The target is a putative peptidase from a viral metagenome, possibly just one domain of it.

Target sequence: MSLKREEFACKGKDCCGGQVILDSIFFAMLSRARVMADVPFVINSGYRCPKHNFKEGSTSLNHVSGRAADIKAEDNYTRGRILFGLYRTGFTRVGISKEKGFIHCDTMDEMESCWLY

Starting antibody Fv, with its heavy chain (HC) and light chain (LC) each numbered sequentially: VH: DVQLQESGPSLVKPSQTLSLTCSVTGDSVILGLWSWIRKFPGNRLEYMGYVNFRGRTYYNPSLKSRISITRDTSKNQYYLDLNSVTTEDTATYYCANDYEYYWGQGTLVTVSA VL: DIVLTQSPATLSVTPGNSVSLSCRASQSVVFNFHWYQQKSHESPRLLIKATSTRMSGIPSRFSGSGSGTDFTLSINSVETEDFGMYFCQQEGIFSITFGGGTKLEIK

Folding the sequences together gives this model.
Amino acid sequence: MSLKREEFACKGKDCCGGQVILDSIFFAMLSRARVMADVPFVINSGYRCPKHNFKEGSTSLNHVSGRAADIKAEDNYTRGRILFGLYRTGFTRVGISKEKGFIHCDTMDEMESCWLY
Amino acid sequence: DVQLQESGPSLVKPSQTLSLTCSVTGDSVILGLWSWIRKFPGNRLEYMGYVNFRGRTYYNPSLKSRISITRDTSKNQYYLDLNSVTTEDTATYYCANDYEYYWGQGTLVTVSA
Amino acid sequence: DIVLTQSPATLSVTPGNSVSLSCRASQSVVFNFHWYQQKSHESPRLLIKATSTRMSGIPSRFSGSGSGTDFTLSINSVETEDFGMYFCQQEGIFSITFGGGTKLEIK
Repeated sequence: MSLKREEFACKGKDCCGGQVILDSIFFAMLSRARVMADVPFVINSGYRCPKHNFKEGSTSLNHVSGRAADIKAEDNYTRGRILFGLYRTGFTRVGISKEKGFIHCDTMDEMESCWLY
Repeated sequence: DVQLQESGPSLVKPSQTLSLTCSVTGDSVILGLWSWIRKFPGNRLEYMGYVNFRGRTYYNPSLKSRISITRDTSKNQYYLDLNSVTTEDTATYYCANDYEYYWGQGTLVTVSA
Repeated sequence: DIVLTQSPATLSVTPGNSVSLSCRASQSVVFNFHWYQQKSHESPRLLIKATSTRMSGIPSRFSGSGSGTDFTLSINSVETEDFGMYFCQQEGIFSITFGGGTKLEIK
């Protein structure tokens, strides 16, 4: 199923009321990654407004920029399919949390990086 | 509908650079995953490489030191440069879209002295 | 790199009969496996993506199956328009390779 912009809304309570700030190139890339991966992308976190990002304890602004998402990945098959779609379409910044069951991706202008949480 | 059309020389001398253009219509070169594939005499296919959304490339390791894939988003085109060709580079060259799997018509390039 | 070996190299068949084309990989294919058809003077056309997903407009007589290292394209009741070359492809993140092809020809 195609991704919709509202799935990336800030999920914080008592902050921005569910704003969506989402870079159009990032959204296009992620939408095509989902098609190539051929599994659902459940967006655990997309845009985070500054207030919510601070409350989450984040020291980075990746999600504040509207150029990042955390995708639910709770089993090996789903994780592999998501990674395939992300890398084939051009994502170079990917973080993996097995324990919390998600994959982070973003299009921030930095060197290629894959990390574990 | 996406359409791809290869253009360039049909004859190249050994040691020269083979340069091909793919003209894309029906989609933006910015928004795709664009590749070059070649078919040798004897029907062997070789995936040469691609350029993606961020202008980043992947090259087949067998070609890595000789190949360059670039794009011009204002002309909606992407390009193949293959350096230091030999007669073993004689093939039909295809441009292709790896997201929707459309292929161009193909262009035969002969490398001969 | 993953080597794809197609067999047979040539398959002669009378229209109306069914055939199976084999593709064996040197390593397990983890991500994607595809089948292409190429008729004389045409570009390759994707028939089956992701092992078994028939592309839009492809007749139901074509089907794909397999996993790991062994993959099969089946054509039930071959028709005259089916003759030509068939190629398998594996598509990974850092490795994309094609098989050597099977020529399907009239007996």

Every structure here is computed, and every effect on binding is a judgment from a predicted interface, not a measurement.

## Mutant 1: HC 31 and 50

What do HC L31M and Y50F do to the starting design? No real change in binding is expected. In CDR-H1, M31 keeps the backbone hydrogen bond to target R32 and adds packing on target I25. In CDR-H2, F50 lacks tyrosine's hydroxyl and only grazes target R88, where Y50 packs. The starting design remains the running best.

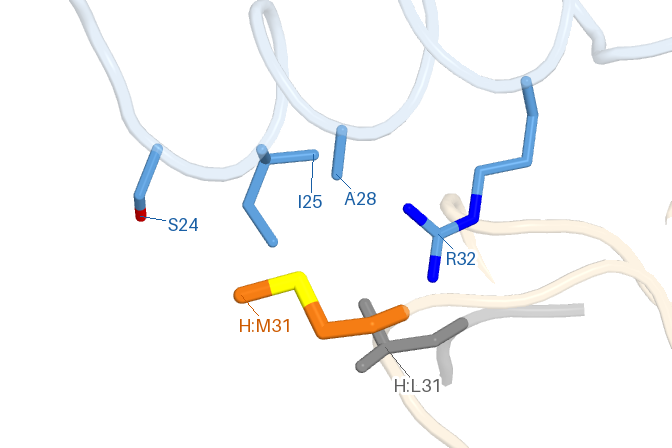
HC L31M near target I25, A28 and R32, with the old side chain gray, the new one orange and the target blue. Dashes in these pictures mark polar contacts in a single prediction; the discussion ignores those that don't recur across predictions.

## Mutant 2: HC 50 and 53

How do HC Y50R and F53I fare? They are expected to leave binding about the same, so neither is kept. R50 still packs on target R88, despite their like charges. I53, also in CDR-H2, keeps the contacts with target A28, M29 and R32 and adds I25, suggesting that this largely greasy helix face does not require an aromatic ring.

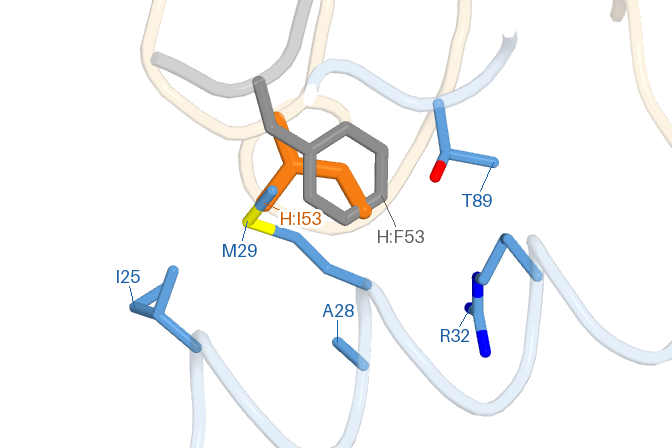
HC F53I beside target I25, A28, M29 and R32.

## Mutant 3: HC 31 and LC 30

What happens with HC L31W and LC V30G? The pair is expected to hurt badly and is dropped. The model cannot place this antibody reliably, leaving no contacts to compare. Tryptophan may be too bulky where HC L31 meets target R32. Alternatively, glycine may loosen CDR-L1, although LC V30 itself only brushes target R81.

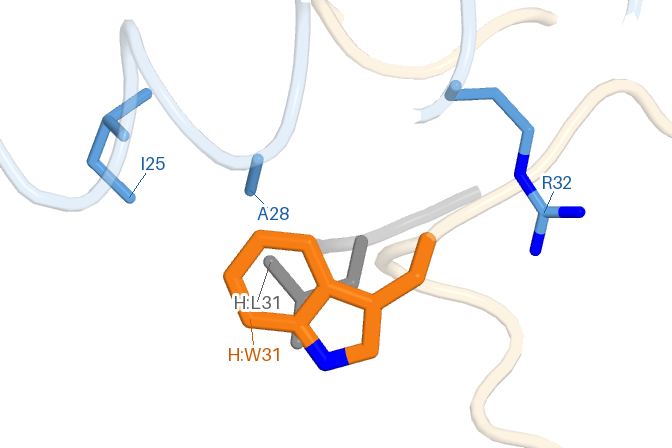
HC L31W with target I25, A28 and R32.

## Mutant 4: HC 27 and 99

Do HC D27L and Y99F make a difference? Little is expected, and the running best stands. HC 27 hardly reaches target R32 with either side chain. In CDR-H3, F99 lies against target R32, V35 and M36 just as Y99 does, so the hydroxyl seems dispensable. A new salt bridge from HC E100 to target R32 brings no net predicted gain.

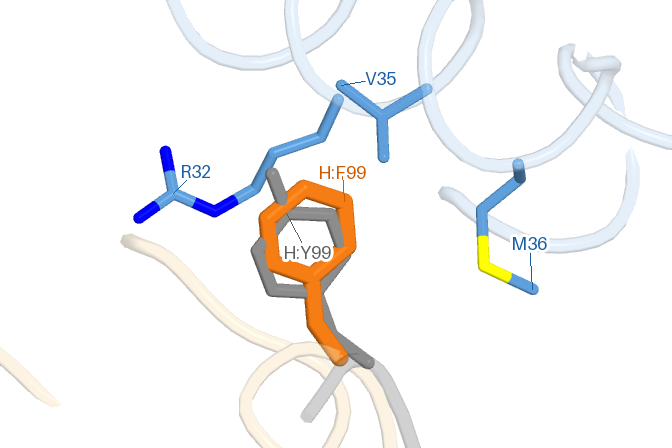
HC Y99F next to target R32, V35 and M36.

## Mutant 5: HC 31 and LC 91

What about HC L31F with LC E91Y? These are expected to hurt severely, and are discarded. No dependable binding pose emerges. LC E91, in CDR-L3, packs on target F84 and forms a salt bridge with target R88, which tyrosine cannot do. However, the mutant also puts another aromatic at HC 31, so either substitution could be responsible.

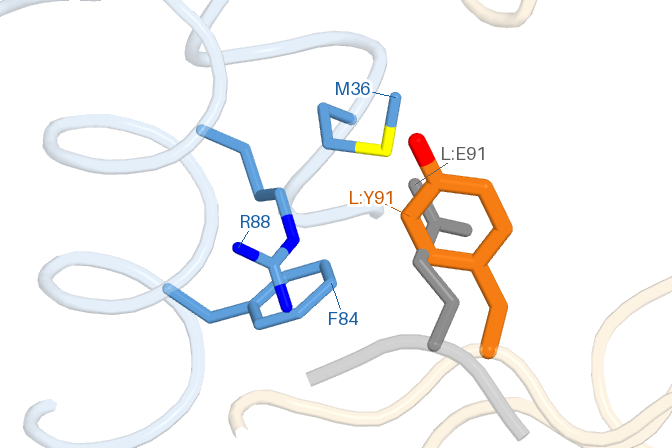
LC E91Y with target M36, F84 and R88.

## Mutant 6: HC 54 and LC 91

Where do HC R54S and LC E91R lead? They are expected to hurt a great deal, so both are left behind. The pose is again uncertain. Arginine at LC 91 would replace attraction to target R88 with repulsion, a plausible cause, though serine at HC 54 would probably also give up packing on target M29.

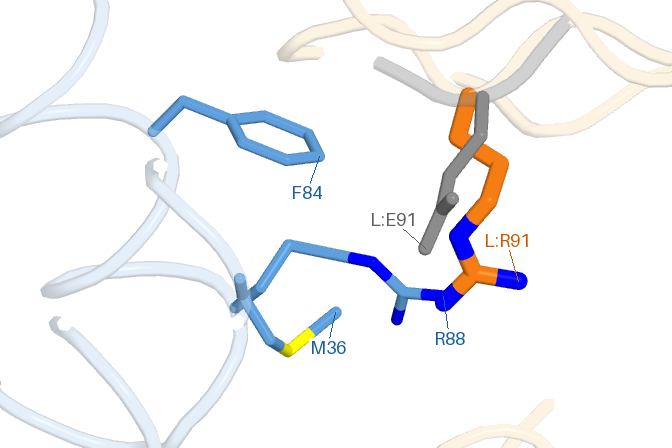
LC E91R, laid onto the earlier design's pose, near target M36, F84 and R88.

## Mutant 7: HC 33 and 52

What comes of HC L33F and N52I? The expected effect is neutral, and neither goes forward. F33 extends the packing from target R88 to T89, while I52 settles against target G90, which N52 scarcely reaches. Meanwhile, HC L31 loses its backbone hydrogen bond to target R32 and HC F53 leaves target A28, so gains and losses may cancel.

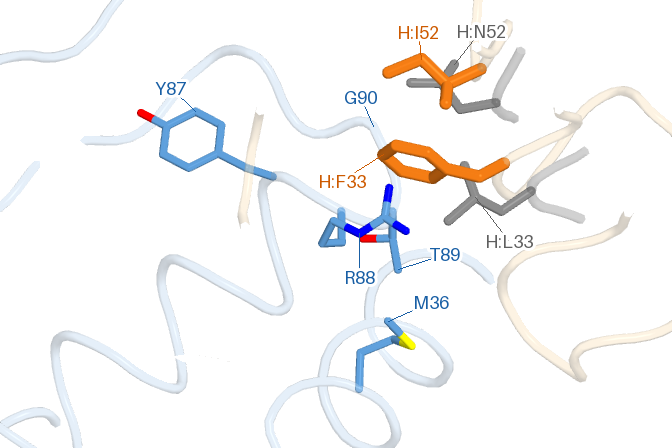
HC L33F and N52I near target R88, T89 and G90.

## Mutant 8: HC 56 and LC 91

How does binding respond to HC R56N and LC E91V? They are expected to hurt and are not kept. Two salt bridges disappear: HC R56 with target E112, and LC E91 with target R88. V91 still packs on target F84 and R88, but the shorter HC N56 barely reaches target T92 or E112. Lost charge pairing probably matters, though the two losses cannot be weighed separately.

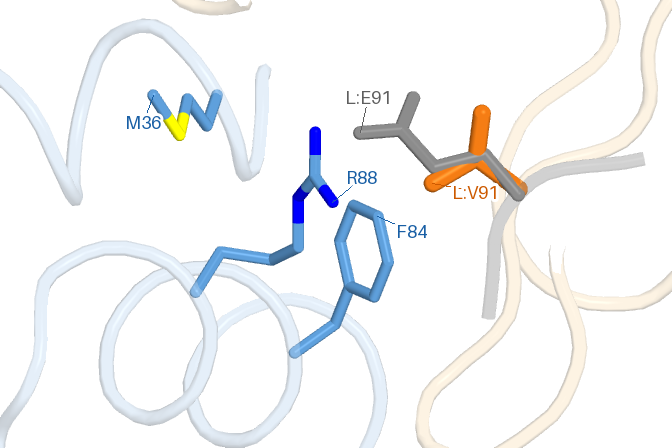
LC E91V beside target M36, F84 and R88.

## Mutant 9: HC 53 and 98

What is the effect of HC F53I with D98L? Binding is expected to hold steady, leaving the running best unchanged. I53 retains target M29 and R32 but loses A28. L98 trades a salt bridge with target R88 for packing, while the LC G92 backbone gains a hydrogen bond to that arginine. This particular bridge appears replaceable.

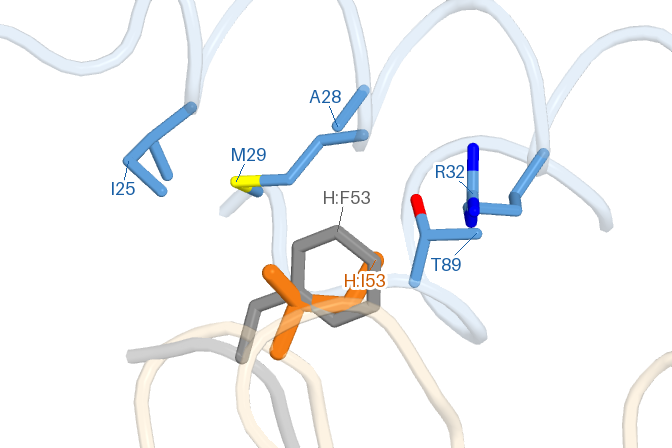
HC F53I with target A28, M29 and R32.

## Mutant 10: HC 32, 52 and 101

What do HC G32N, N52T and Y101L do together? They are expected to help, and this mutant becomes the running best. HC N32 hydrogen-bonds to target R32, which glycine only skims. T52 still just grazes target T89 and G90, and L101 makes no lasting contact. HC Y50 gains a hydrogen bond to the target R88 backbone, while HC D98 loses its salt bridge and HC L31 its backbone bond. The new hydrogen bonds may explain the gain, but no substitution is isolated.

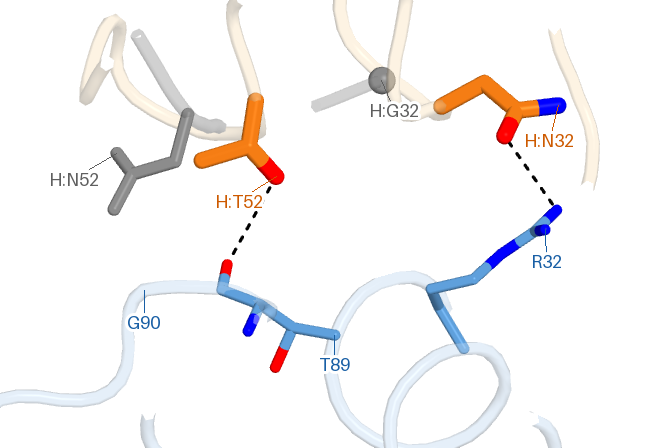
HC N52T and G32N with target R32, T89 and G90.

## Mutant 11: LC 50 and 94

How do LC A50R and F94I play out? The pair is expected to help, and both join the running best. In CDR-L2, alanine merely packs on target D38. Arginine adds a salt bridge there and a hydrogen bond to target Y77, despite the like charge of target R81 nearby. LC 94 has no stable target contact either way, making R50 the likelier contributor, though HC L33 also gains packing on target M36, R88 and T89.

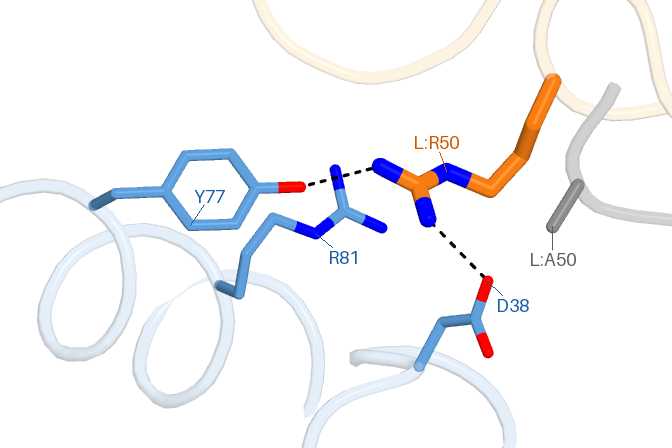
LC A50R among target D38, Y77 and R81.

## Mutant 12: HC 99 and 101

What follows from HC Y99F and L101Y? They are expected to help, giving a new running best. Y99 packs only on target M36 in this background, whereas F99 covers R32, V35 and M36. The restored Y101 makes no consistent contact, and LC R50 loses its bond to target Y77. Broader packing may explain the gain, but mutant 4 carries Y99F with no predicted benefit, so context seems to matter.

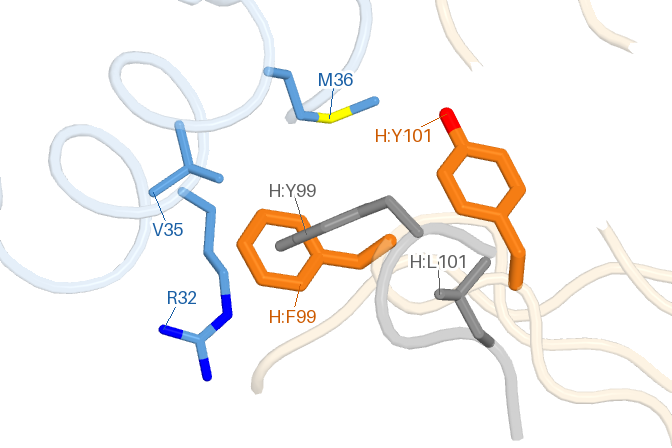
HC Y99F and L101Y with target R32, V35 and M36.

## Mutant 13: HC 33 and LC 50

What results from HC L33W and LC R50Y? They are expected to hurt sharply, and neither is retained. LC Y50 hydrogen-bonds to the target V35 backbone but forfeits the salt bridge with target D38. HC W33 exchanges target M36 for T89, and HC Y50 loses its packing and hydrogen bonds with target R88. Both the missing charge and crowding by tryptophan could contribute.

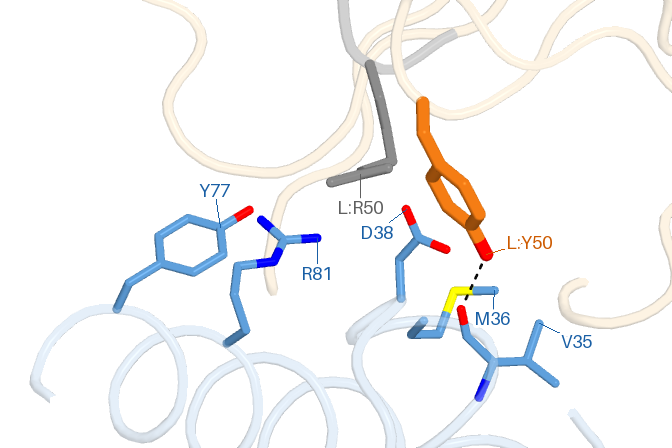
LC R50Y near target V35, D38 and R81.

## Mutant 14: HC 54 and 56

What do HC R54E and R56W bring? This mutant is expected to hurt, so the running best stays. The pose shifts: E54 forms a salt bridge with target R32, giving up R54's contacts with target T107 and the D109 backbone. W56 packs along target R88 to G90 but cannot pair with E112. The acidic target loop around E112 may favor arginines on CDR-H2.

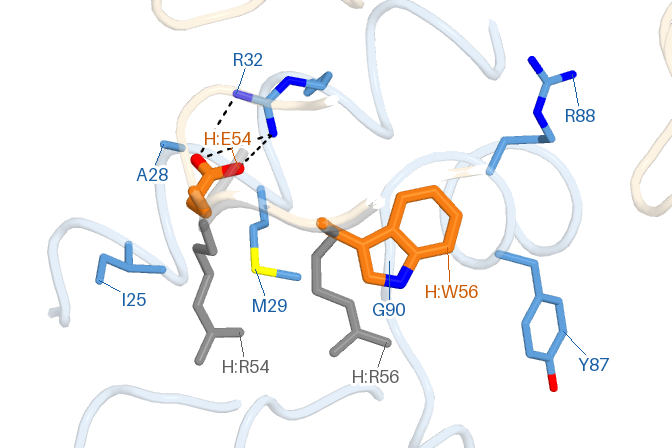
HC R54E and R56W, with the old binder laid onto the new pose, near target M29, R32, R88 and G90.

## Mutant 15: HC 50 and LC 93

How do HC Y50E and LC I93F compare with the running best? They are expected to hurt heavily and are set aside. HC E50 gains a salt bridge with target R88 but loses tyrosine's packing and hydrogen bonds. LC F93 keeps target F84 but loses Y87. A new charge pair apparently cannot make up for the poorer fit, though either substitution may be at fault.

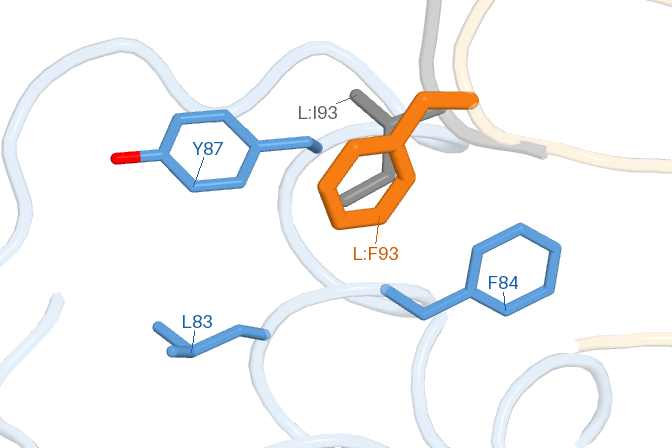
LC I93F beside target L83, F84 and Y87.

## What the target wants

Mutant 12 is the best design overall, carrying HC G32N, N52T and Y99F with LC A50R and F94I. It is predicted to bind far better than the start.

Its sequence: VH: DVQLQESGPSLVKPSQTLSLTCSVTGDSVILNLWSWIRKFPGNRLEYMGYVTFRGRTYYNPSLKSRISITRDTSKNQYYLDLNSVTTEDTATYYCANDFEYYWGQGTLVTVSA VL: DIVLTQSPATLSVTPGNSVSLSCRASQSVVFNFHWYQQKSHESPRLLIKRTSTRMSGIPSRFSGSGSGTDFTLSINSVETEDFGMYFCQQEGIISITFGGGTKLEIK

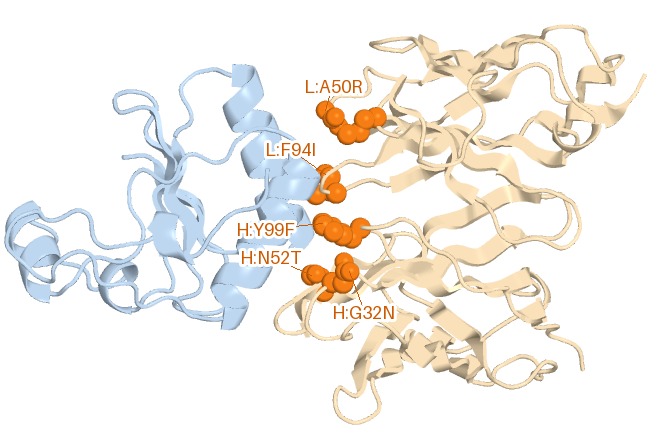
The final complex, with the target pale blue, the binder pale orange and side chains that differ from the start as orange spheres.

The predictions favor surrounding target R88 with an acid at LC 91, a hydrogen-bonding tyrosine at HC 50 and a modest hydrophobic residue at HC 33. HC D98 also pairs with it but seems less essential. Arginines at LC 50 and HC 56 suit target D38 and E112, and HC R54 reaches the target D109 backbone.

Hydrophobic side chains carry much of the rest: HC F53 and F99 on the target helix from A28 to M36, LC F31 on target F84, and LC I93 on target F84 and Y87. LC F31 and N32 also hydrogen-bond to target R81.

The predictions argue against aromatics at HC 31, tryptophan at HC 33, glutamate at HC 50, phenylalanine at LC 93, and removing the charges at LC 50, LC 91, HC 54 or HC 56. Each warning comes from paired substitutions, so the individual culprits remain uncertain.